Engineering an antibody Fv against a DUF5615 family PIN-like protein

A surface crowded with charge poses a difficult problem for an antibody. Charged side chains are well solvated, and a binder that covers them must compensate for the water it displaces. The site considered here, on a DUF5615 family PIN-like protein from Cytophagales, mixed acidic and basic residues with a few hydrophobic ones across helices, strands and loops.

The target sequence was: MIVADESLNANFTHELRKLGYEIYAIQESDAGISDKEVIEISKRLGSILITEDKDFGEWIFSHHIKDLSVIFLRYEKKYFEKVLNALIDSLNQIDQEPDYQFITITKDKIRKRKL

The starting antibody Fv was: VH: EVKLEESGGGLVQPGGSMKLSCAASGFAFEYFKMDWVRQSPEKGLEWVAEIKNAYQNLATNYAESVKGRFTISRDDSRSVVYLQMNNLKPEDTGIYYCTGIKFEYWGQGTTLTVSS VL: DIVLTQSPASLAVSLGQRATISCRASESVLKRKRNNLNWFQQKAGQPPKFLIYAASNLLSGVPARFSGSGSGTDFSLIIHPVEEDDTAVYFCQQDLRLPITFGGGTKLEIK

Backbone model:
């Protein structure tokens, strides 16, 4: 299962659902809740959290969150398809990885950091 | 607020049929797997069936004890999940719960009694 | 199938004391550092209520007097101090794989 943070472009949610991913979209169910609450939902559902909010990413590290895999997207909208493909690859790799990961995706790079 | 409401239970003779419904509201129902769980004094809580979403081809899975007799289905336009139960046996007697979002939300249950 | 065995079947505890409920899985429910074991509370005439996910994490709104522990095959639910509102049946559940299975339940009464 995936939790889509409210910051995530809804087109990513749409494309991932078409591929069969089950997604809890915060904007659909719990719009306006705090970052702490989003993290709690994500842990509870045993999910991967996807966000575009850099302040959220900084919050995760400053609070030492280590029991949740997170994918942070940083991109310009013209690179949507390239970032979508990288996102799908990262989701598949997290499924094979025993450790929780923080993954940053840009148009050019995928950076991984063990949590 | 997430709500699940089961209906359609009642008294039925062995070998009979019954169809349960569960009306869902307060969440994006069409994107979530739904489950039926039943409860009896003899067997406690027993998972019965699941149905996945349309992008997962409405894939279903059943407990061995109900395979071939029960059919789970859904109508996403009405936000309803169904359980068609055929060839009912006394051991199918219990309270039937509709549950969703990884068992976080449960309805109040509907009671099925299979007795002569 | 993963069989969950709870003990005791019933338990009577005085107000303010400790209640300990055990759940043992027939095989490990640990996968990718997550213990796929949950706890539910069911009061008379109500559906099950989700209390604890992944062995030890309380859901929002669950009182801090509830705690969960264990890993792999052996798990415990602890209620301390026990209050009158805690009269219920408690179930463990594994969500690692199908079929989803539940423990047989532990009835907690306040004496």
């Amino acid at each position: 299962m995936i939790v889509a943070d409210e910051s995530l472009n809804a087109n990513f949610t749409h494309e991932l659902r078409k591929l069969g991913y089950e997604i809890y979209a915060i904007q659909e169910s719990d719009a306006g809740i705090s970052d702490k609450e989003v993290i709690e939902i994500s842990k509870r559902l045993g999910s991967i959290l996807i966000t575009e909010d850099k302040d959220f990413g900084e919050w995760i590290f400053s609070h030492h969150i280590k029991d949740l895999s997170v994918i942070f997207l940083r991109y310009e909208k013209k690179y949507f398809e390239k970032v979508l493909n990288a996102l799908i690859d990262s989701l598949n790799q997290i499924d094979q990885e025993p450790d929780y990961q923080f993954i940053t995706i840009t148009k050019d790079k995928i950076r991984k950091r063990k949590l | 607020e997430v709500k699940l409401e089961e209906s359609g239970g009642g008294l039925v003779q062995p070998g009979g049929s019954m169809k349960l419904s569960c009306a869902a509201s307060g969440f994006a129902f069409e994107y979530f797997k739904m489950d039926w769980v039943r409860q009896s004094p003899e067997k406690g809580l027993e998972w019965v069936a699941e149905i996945k979403n349309a992008y997962q081809n409405l894939a279903t899975n059943y407990a061995e004890s109900v395979k071939g007799r029960f059919t789970i289905s859904r109508d996403d336009s009405r936000s309803v999940v169904y359980l068609q139960m055929n060839n009912l046996k006394p051991e199918d007697t219990g309270i039937y719960y509709c549950t969703g979002i990884k068992f976080e939300y449960w309805g109040q249950g509907t009671t099925l009694t299979v007795s002569s | 199938d993963i069989v969950l065995t709870q003990s005791p079947a019933s338990l009577a505890v005085s107000l303010g004391q400790r209640a300990t409920i055990s759940c043992r899985a027939s095989e490990s429910v640990l996968k990718r550092k997550r213990n796929n074991l949950n706890w539910f509370q069911q009061k008379a005439g109500q559906p099950p209520k989700f209390l604890i996910y992944a062995a030890s994490n309380l859901l929002s709104g669950v009182p801090a007097r509830f705690s969960g522990s264990g890993s792999g095959t052996d798990f415990s639910l602890i209620i301390h101090p026990v209050e009158e509102d805690d009269t219920a049946v408690y179930f463990c559940q594994q969500d690692l794989r199908l079929p989803i299975t539940f423990g047989g339940g532990t009835k907690l009464e306040i004496k």

All structures and effects described here were computed from models of the interface, and none was measured. Residues of the binder are marked HC (heavy chain) or LC (light chain) and are numbered sequentially along each chain. Each mutant was compared with the parent sequence, meaning the best design available at that point.

In the starting model, the heavy chain covered the target's Met1, Arg17, Lys18 and Glu22 to Tyr24. The basic CDR-L1 loop reached the target's Asp95 and Asp99, and both chains met the helix carrying Glu40, Lys43, Arg44 and Leu45.

1. HC Y55F + LC R32N was predicted to diminish binding. In CDR-H2, HC Phe55 lay against the target's Arg17 and Lys18 just as tyrosine had. In CDR-L1, LC Arg32 had formed a salt bridge with the target's Asp95, whereas the shorter, neutral asparagine touched Pro98 instead. The lost contact with Asp95 was the more visible change, although the two substitutions were not tested separately.

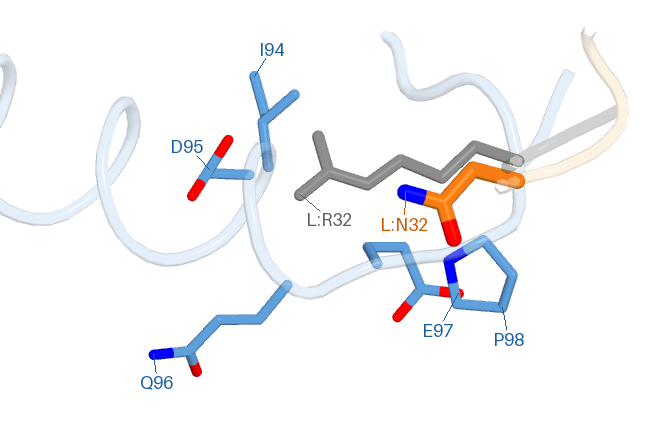
LC R32N is shown near target residues Ile94 to Pro98, with the old side chain gray, the new one orange and the target's residues blue. Throughout, dashed lines are the polar contacts of just the one model drawn; a bond that most other predictions lack is treated as absent in the text.

2. LC R34H + LC Y53E was predicted to be strongly deleterious, and the mutant could not be placed on the target with confidence. In the parent, LC Arg34 of CDR-L1 hydrogen-bonded to the backbone of the target's Lys43 and Arg44. The framework residue LC Tyr53 rested against the same residues and hydrogen-bonded to Glu40. Histidine lacks the reach of arginine, and glutamate would put a negative charge near the target's Glu40, so either change could have been responsible.

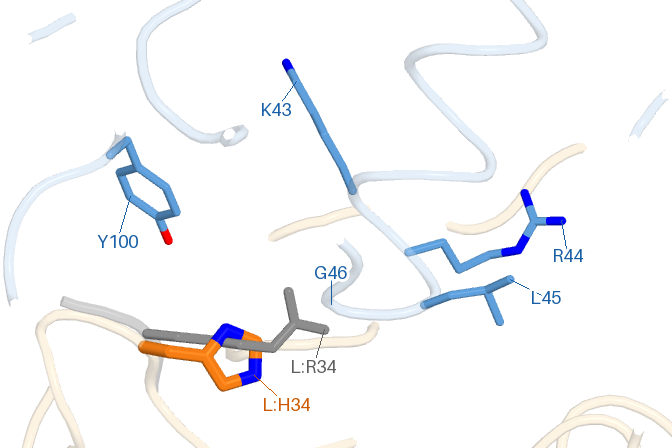
LC R34H is overlaid on the parent's pose, beside target residues Lys43 to Gly46 and Tyr100.

3. LC Y53F alone gave a poorer predicted binder. The ring still lay against the target's Lys43 and Arg44, but both the hydrogen bond and the packing with Glu40 disappeared. Because phenylalanine differs from tyrosine only by a hydroxyl group, this comparison suggested that the hydroxyl made a useful link to the target's carboxylate.

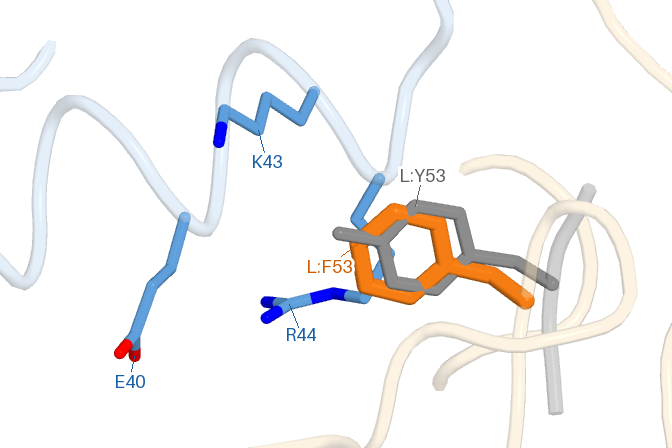
LC Y53F is shown with the target's Glu40, Lys43 and Arg44.

4. HC A28Q + LC Y53S was predicted to be damaging. In CDR-H1, HC Gln28 made fuller contact with the target's Glu28, which alanine had only grazed, and LC Arg34 gained contact with the target's Gly46. LC Ser53, however, kept only Arg44 among the tyrosine's target partners. Serine has a hydroxyl but probably could not carry it far enough to reach Glu40, though a cost from the glutamine could not be excluded.

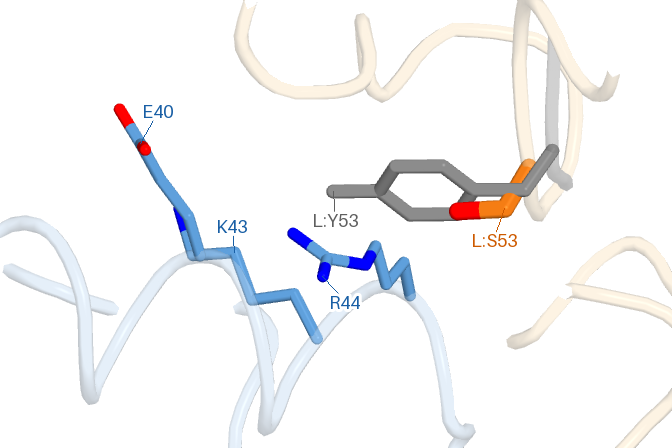
LC Y53S is shown with the target's Glu40, Lys43 and Arg44.

5. HC Y31R + LC R34K was predicted to diminish binding sharply, and no reliable complex emerged. HC Tyr31 of CDR-H1 had rested against the target's Arg17, so arginine there would bring like charges together. Lysine at LC position 34 preserved the charge but lacked the branched guanidinium group, which is well suited to bonding with backbone carbonyls such as those of the target's Lys43 and Arg44. Both explanations remained plausible.

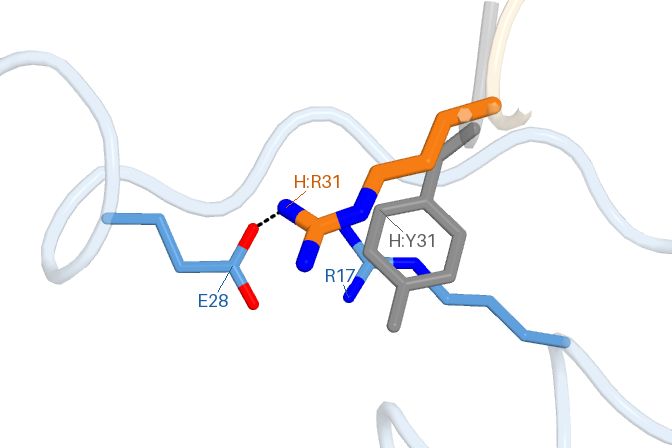
HC Y31R is shown with the target's Arg17 and Glu28.

6. HC Y31E + HC E104W was predicted to be deleterious. HC Glu31 kept contact with the target's Arg17 and added a salt bridge to it. In CDR-H3, HC Trp104 gave up the glutamate's salt bridge with the target's Arg44 but spread across Tyr24, Ile41, Arg44 and Leu45. The new contacts looked reasonable and did not explain the result; additional contacts did not guarantee a better interface.

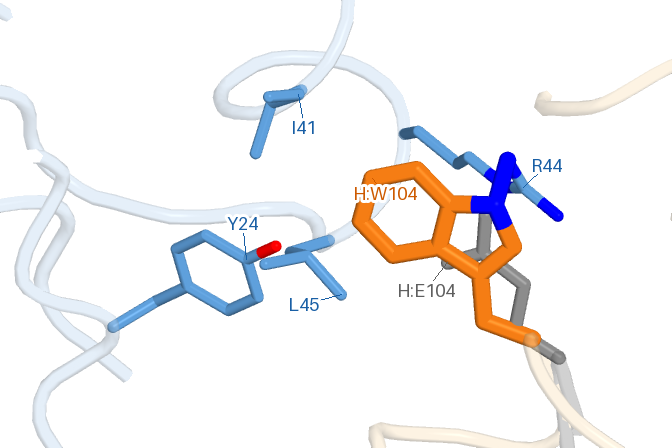
HC E104W is shown with the target's Tyr24, Ile41, Arg44 and Leu45.

7. HC I101S + LC Y53F was a far poorer predicted binder, with no dependable placement on the target. HC Ile101 of CDR-H3 had supplied a hydrophobic surface for the target's Tyr24, which a small, polar serine could hardly replace. LC Y53F alone had been less harmful in mutant 3, so the additional damage probably came from removing the isoleucine.

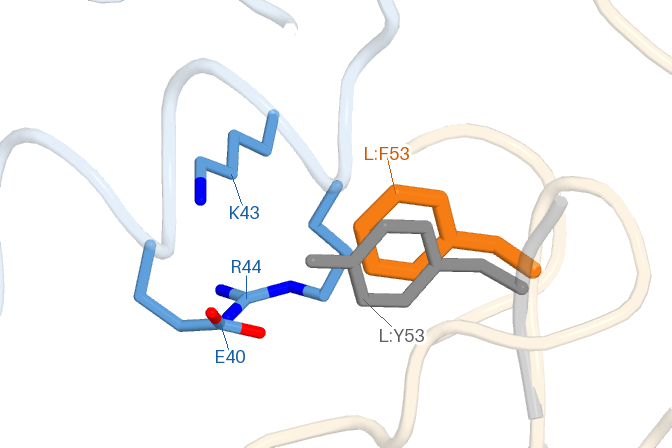
LC Y53F is overlaid on the parent's pose, beside the target's Glu40, Lys43 and Arg44.

8. The single substitution HC Y31W was predicted to be highly damaging, and the binding mode became uncertain. Tryptophan can stack against arginine, but it evidently could not stand in for the tyrosine beside the target's Arg17. Together with mutants 5 and 6, this suggested that the position depended on the particular size, shape or hydroxyl of tyrosine.

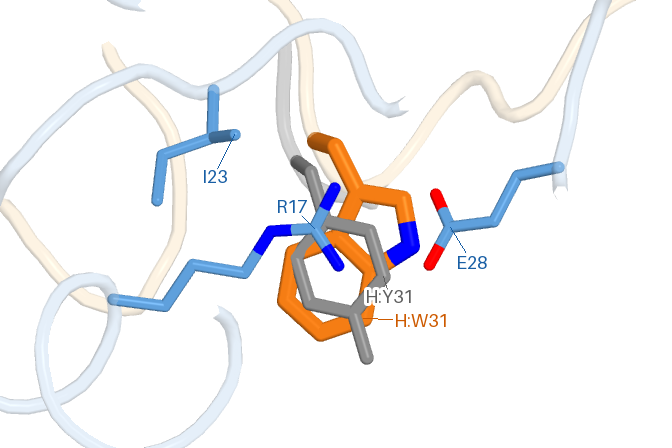
HC Y31W is shown with the target's Arg17, Ile23 and Glu28.

9. HC F27Y + HC K102W was predicted to boost binding and became the parent sequence. In CDR-H1, HC Tyr27 brushed the target's Ser29, where phenylalanine had made no steady contact. In CDR-H3, HC Lys102 had touched the target's Met1 and Leu45 and hydrogen-bonded to the Leu45 backbone. Tryptophan, whose ring suits such hydrophobic neighbors, covered both residues and Glu22, while its backbone bonded to Arg44. Elsewhere, the backbones of HC Ala28 and HC Ile101 gained hydrogen bonds to the target's Ser29 and Arg44, respectively, and HC Tyr31 reached Glu28. HC Lys33 lost its bond to the target's Glu22, and HC Gln56 no longer lay against Gly20. The heavy chain appeared to have resettled, an effect attributable only to the pair.

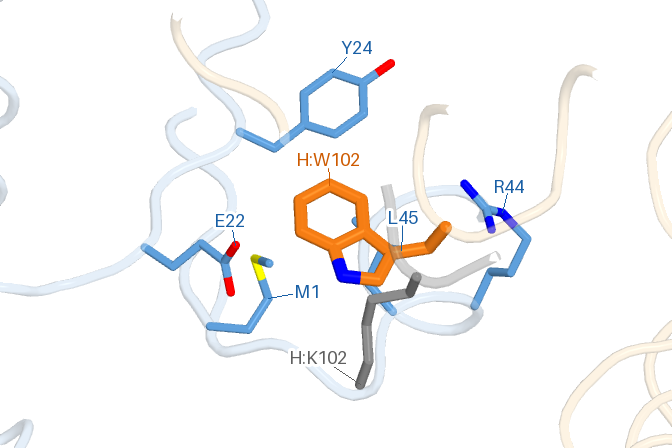
HC K102W is shown with the target's Met1, Glu22, Tyr24, Arg44 and Leu45.

10. HC F32M + LC L58V was predicted to be advantageous, and both substitutions were carried forward. HC Met32 of CDR-H1 retained the phenylalanine's contact with the target's Tyr24, while LC Val58 of CDR-L2, like leucine, only skimmed Glu40. The visible changes lay elsewhere. LC Leu59 moved from the target's Arg44 to Glu40, the framework residue LC Phe50 met Arg44, and LC Ser60 gained a hydrogen bond to Glu40. A flexible methionine or a smaller valine may have allowed this adjustment, but neither was tested alone.

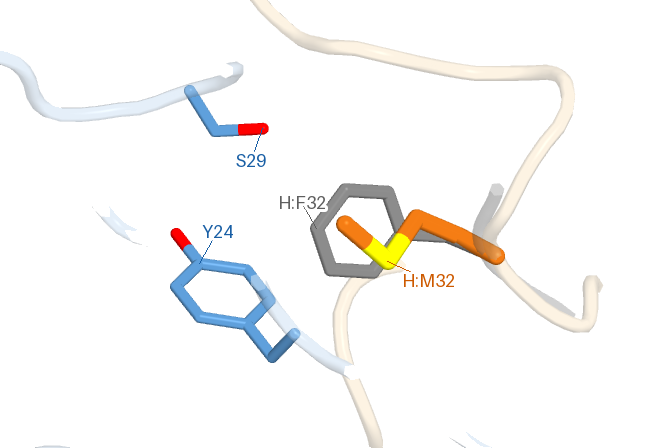
HC F32M is shown with the target's Tyr24 and Ser29.

11. HC Q56D was predicted to be severely deleterious, leaving no trustworthy model of the complex. In the current parent, HC Gln56 of CDR-H2 lay against the target's Glu22. Aspartate shortened the side chain and introduced a negative charge near that carboxylate, making repulsion a likely cause.

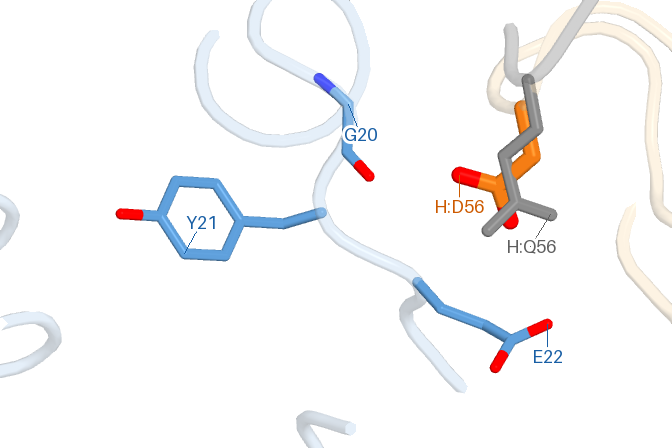
HC Q56D is overlaid on the parent's pose, beside the target's Gly20, Tyr21 and Glu22.

12. HC Y27H + LC S60V was a much poorer predicted binder, and its position on the target was unresolved. HC Tyr27 had made only marginal contact with the target's Ser29, whereas LC Ser60 of CDR-L2 had bonded to Glu40 through both backbone and side chain. Valine removed the hydroxyl and placed a branched hydrocarbon beside the charge. Histidine might also have altered the shape of CDR-H1.

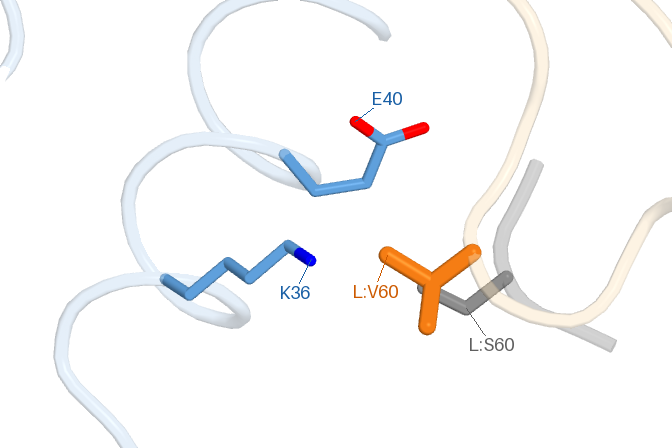
LC S60V is shown with the target's Lys36 and Glu40.

13. HC E104Q was predicted to be beneficial, and this mutant became the parent sequence. Glutamine stayed against the target's Arg44 but lost the salt bridge. With Arg44 already approached by other binder groups, a neutral amide may have been easier to desolvate than a carboxylate. Unlike the tryptophan of mutant 6, it also preserved the size of the original side chain.

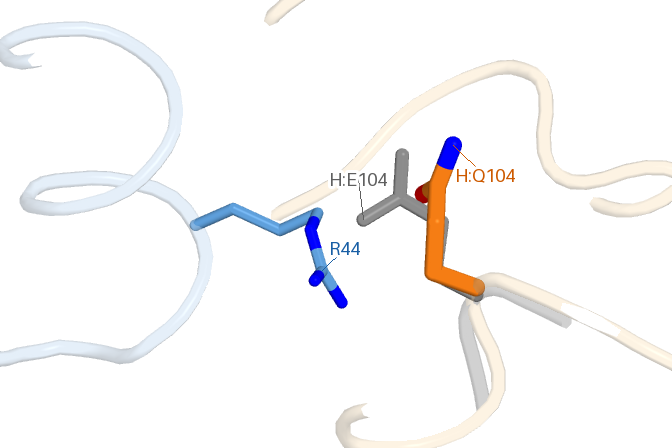
HC E104Q is shown with the target's Arg44.

14. HC Y27L + LC L59F was predicted to diminish binding greatly. HC Leu27 made no steady target contact, and the bond from HC Ala28 to the target's Ser29 vanished. LC Phe59 of CDR-L2 lay against the target's Arg44 instead of Glu40, and LC Ser60 lost its side-chain bond to Glu40. New contacts from HC Trp102, HC Gln104 and LC Tyr53 to the target's Tyr24, Arg44 and Glu40, respectively, did not compensate. Each substitution may have displaced its neighbor in the loop.

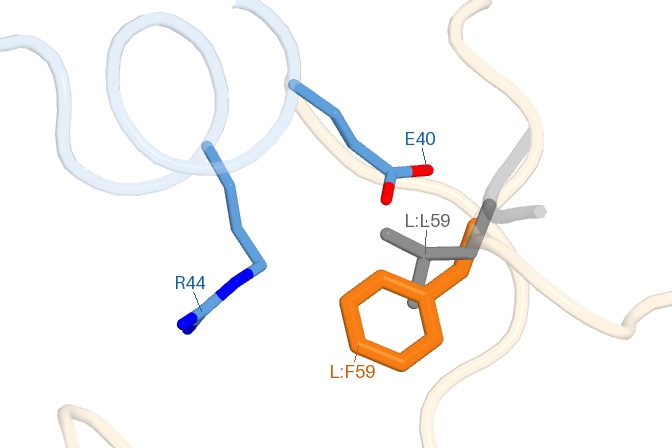
LC L59F is shown with the target's Glu40 and Arg44.

15. HC A28N + LC K33F was predicted to be very damaging. HC Asn28 bonded to the backbone of the target's Glu28 but lost the alanine's backbone bond to Ser29. In CDR-L1, LC Phe33 touched the target's Asp99 and Tyr100 but could not reproduce the lysine's salt bridge with Asp99. LC Arg32 also lost its salt bridge and backbone contact with the target's Asp95. This acidic region seemed to prefer a basic partner, although the asparagine may have contributed to the decline.

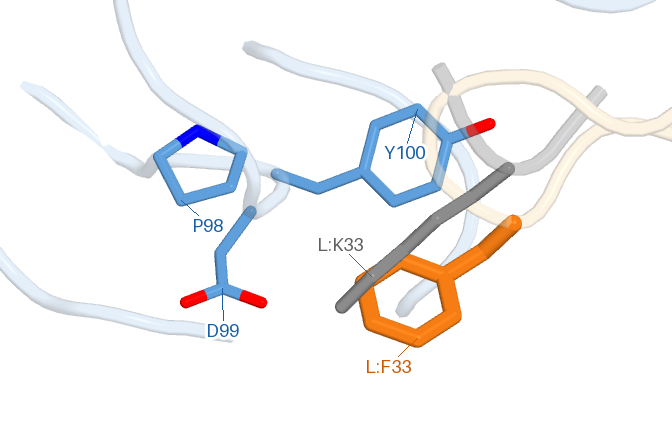
LC K33F is shown with the target's Pro98, Asp99 and Tyr100.

16. HC W102P + LC R32K was predicted to be neutral, and the parent sequence was retained. HC Pro102 only grazed the target's Arg44 and Leu45, giving up the tryptophan's broad contacts. LC Lys32 bonded to the backbone of the target's Asp95 and touched Pro98, but lost the salt bridge and the bonds to Ile94 and Glu97. HC Ala28 also moved off the target's Glu28. Meanwhile, HC Lys33 and HC Gln56 recovered their early contacts with the target's Glu22 and Gly20, respectively, which may have offset the losses.

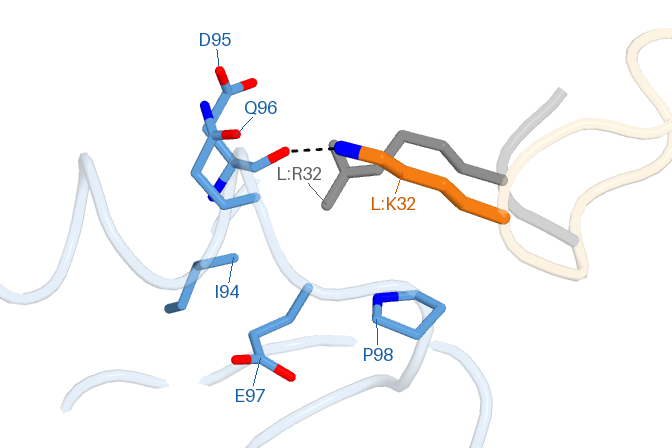
LC R32K is shown with target residues Ile94 to Pro98.

The best design overall was mutant 13, which carried HC F27Y + HC F32M + HC K102W + HC E104Q + LC L58V. It was a far better predicted binder than the starting Fv, and its interface was modelled with confidence.

Its sequence was: VH: EVKLEESGGGLVQPGGSMKLSCAASGYAFEYMKMDWVRQSPEKGLEWVAEIKNAYQNLATNYAESVKGRFTISRDDSRSVVYLQMNNLKPEDTGIYYCTGIWFQYWGQGTTLTVSS VL: DIVLTQSPASLAVSLGQRATISCRASESVLKRKRNNLNWFQQKAGQPPKFLIYAASNVLSGVPARFSGSGSGTDFSLIIHPVEEDDTAVYFCQQDLRLPITFGGGTKLEIK

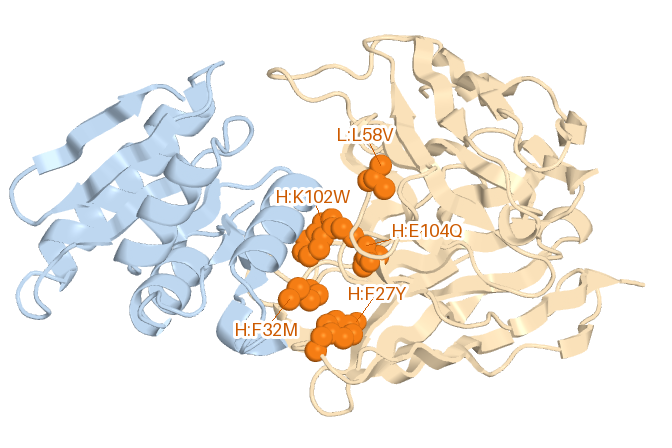
The final complex is shown with the target pale blue, the binder pale orange and the side chains that differ from the start as orange spheres.

The predictions favored a binder matched to each part of this surface. Around the target's Arg44, they favored a neutral glutamine at HC 104, with arginine at LC 34 bonding to the nearby backbone. Beside the target's Glu40, they favored hydroxyl-bearing residues: serine at LC 60, next to leucine at LC 59, and tyrosine at LC 53, although that tyrosine's hydrogen bond was absent from the final model. The target's Asp95 and Asp99 were best met by basic side chains at LC 32 and 33.

On the heavy chain, the predictions favored tyrosine at HC 31 against the target's Arg17, and hydrophobic residues at HC 32 and 101 against Tyr24. Tryptophan at HC 102 covered the target's Met1 and Leu45, but proline was tolerated there in one combination. The clearest changes to avoid were tryptophan at HC 31, an acid at HC 56 near the target's Glu22, and loss of the LC Tyr53 hydroxyl. Paired substitutions also argued, less decisively, against replacing HC Tyr27, HC Ala28, HC Ile101 or LC Arg34.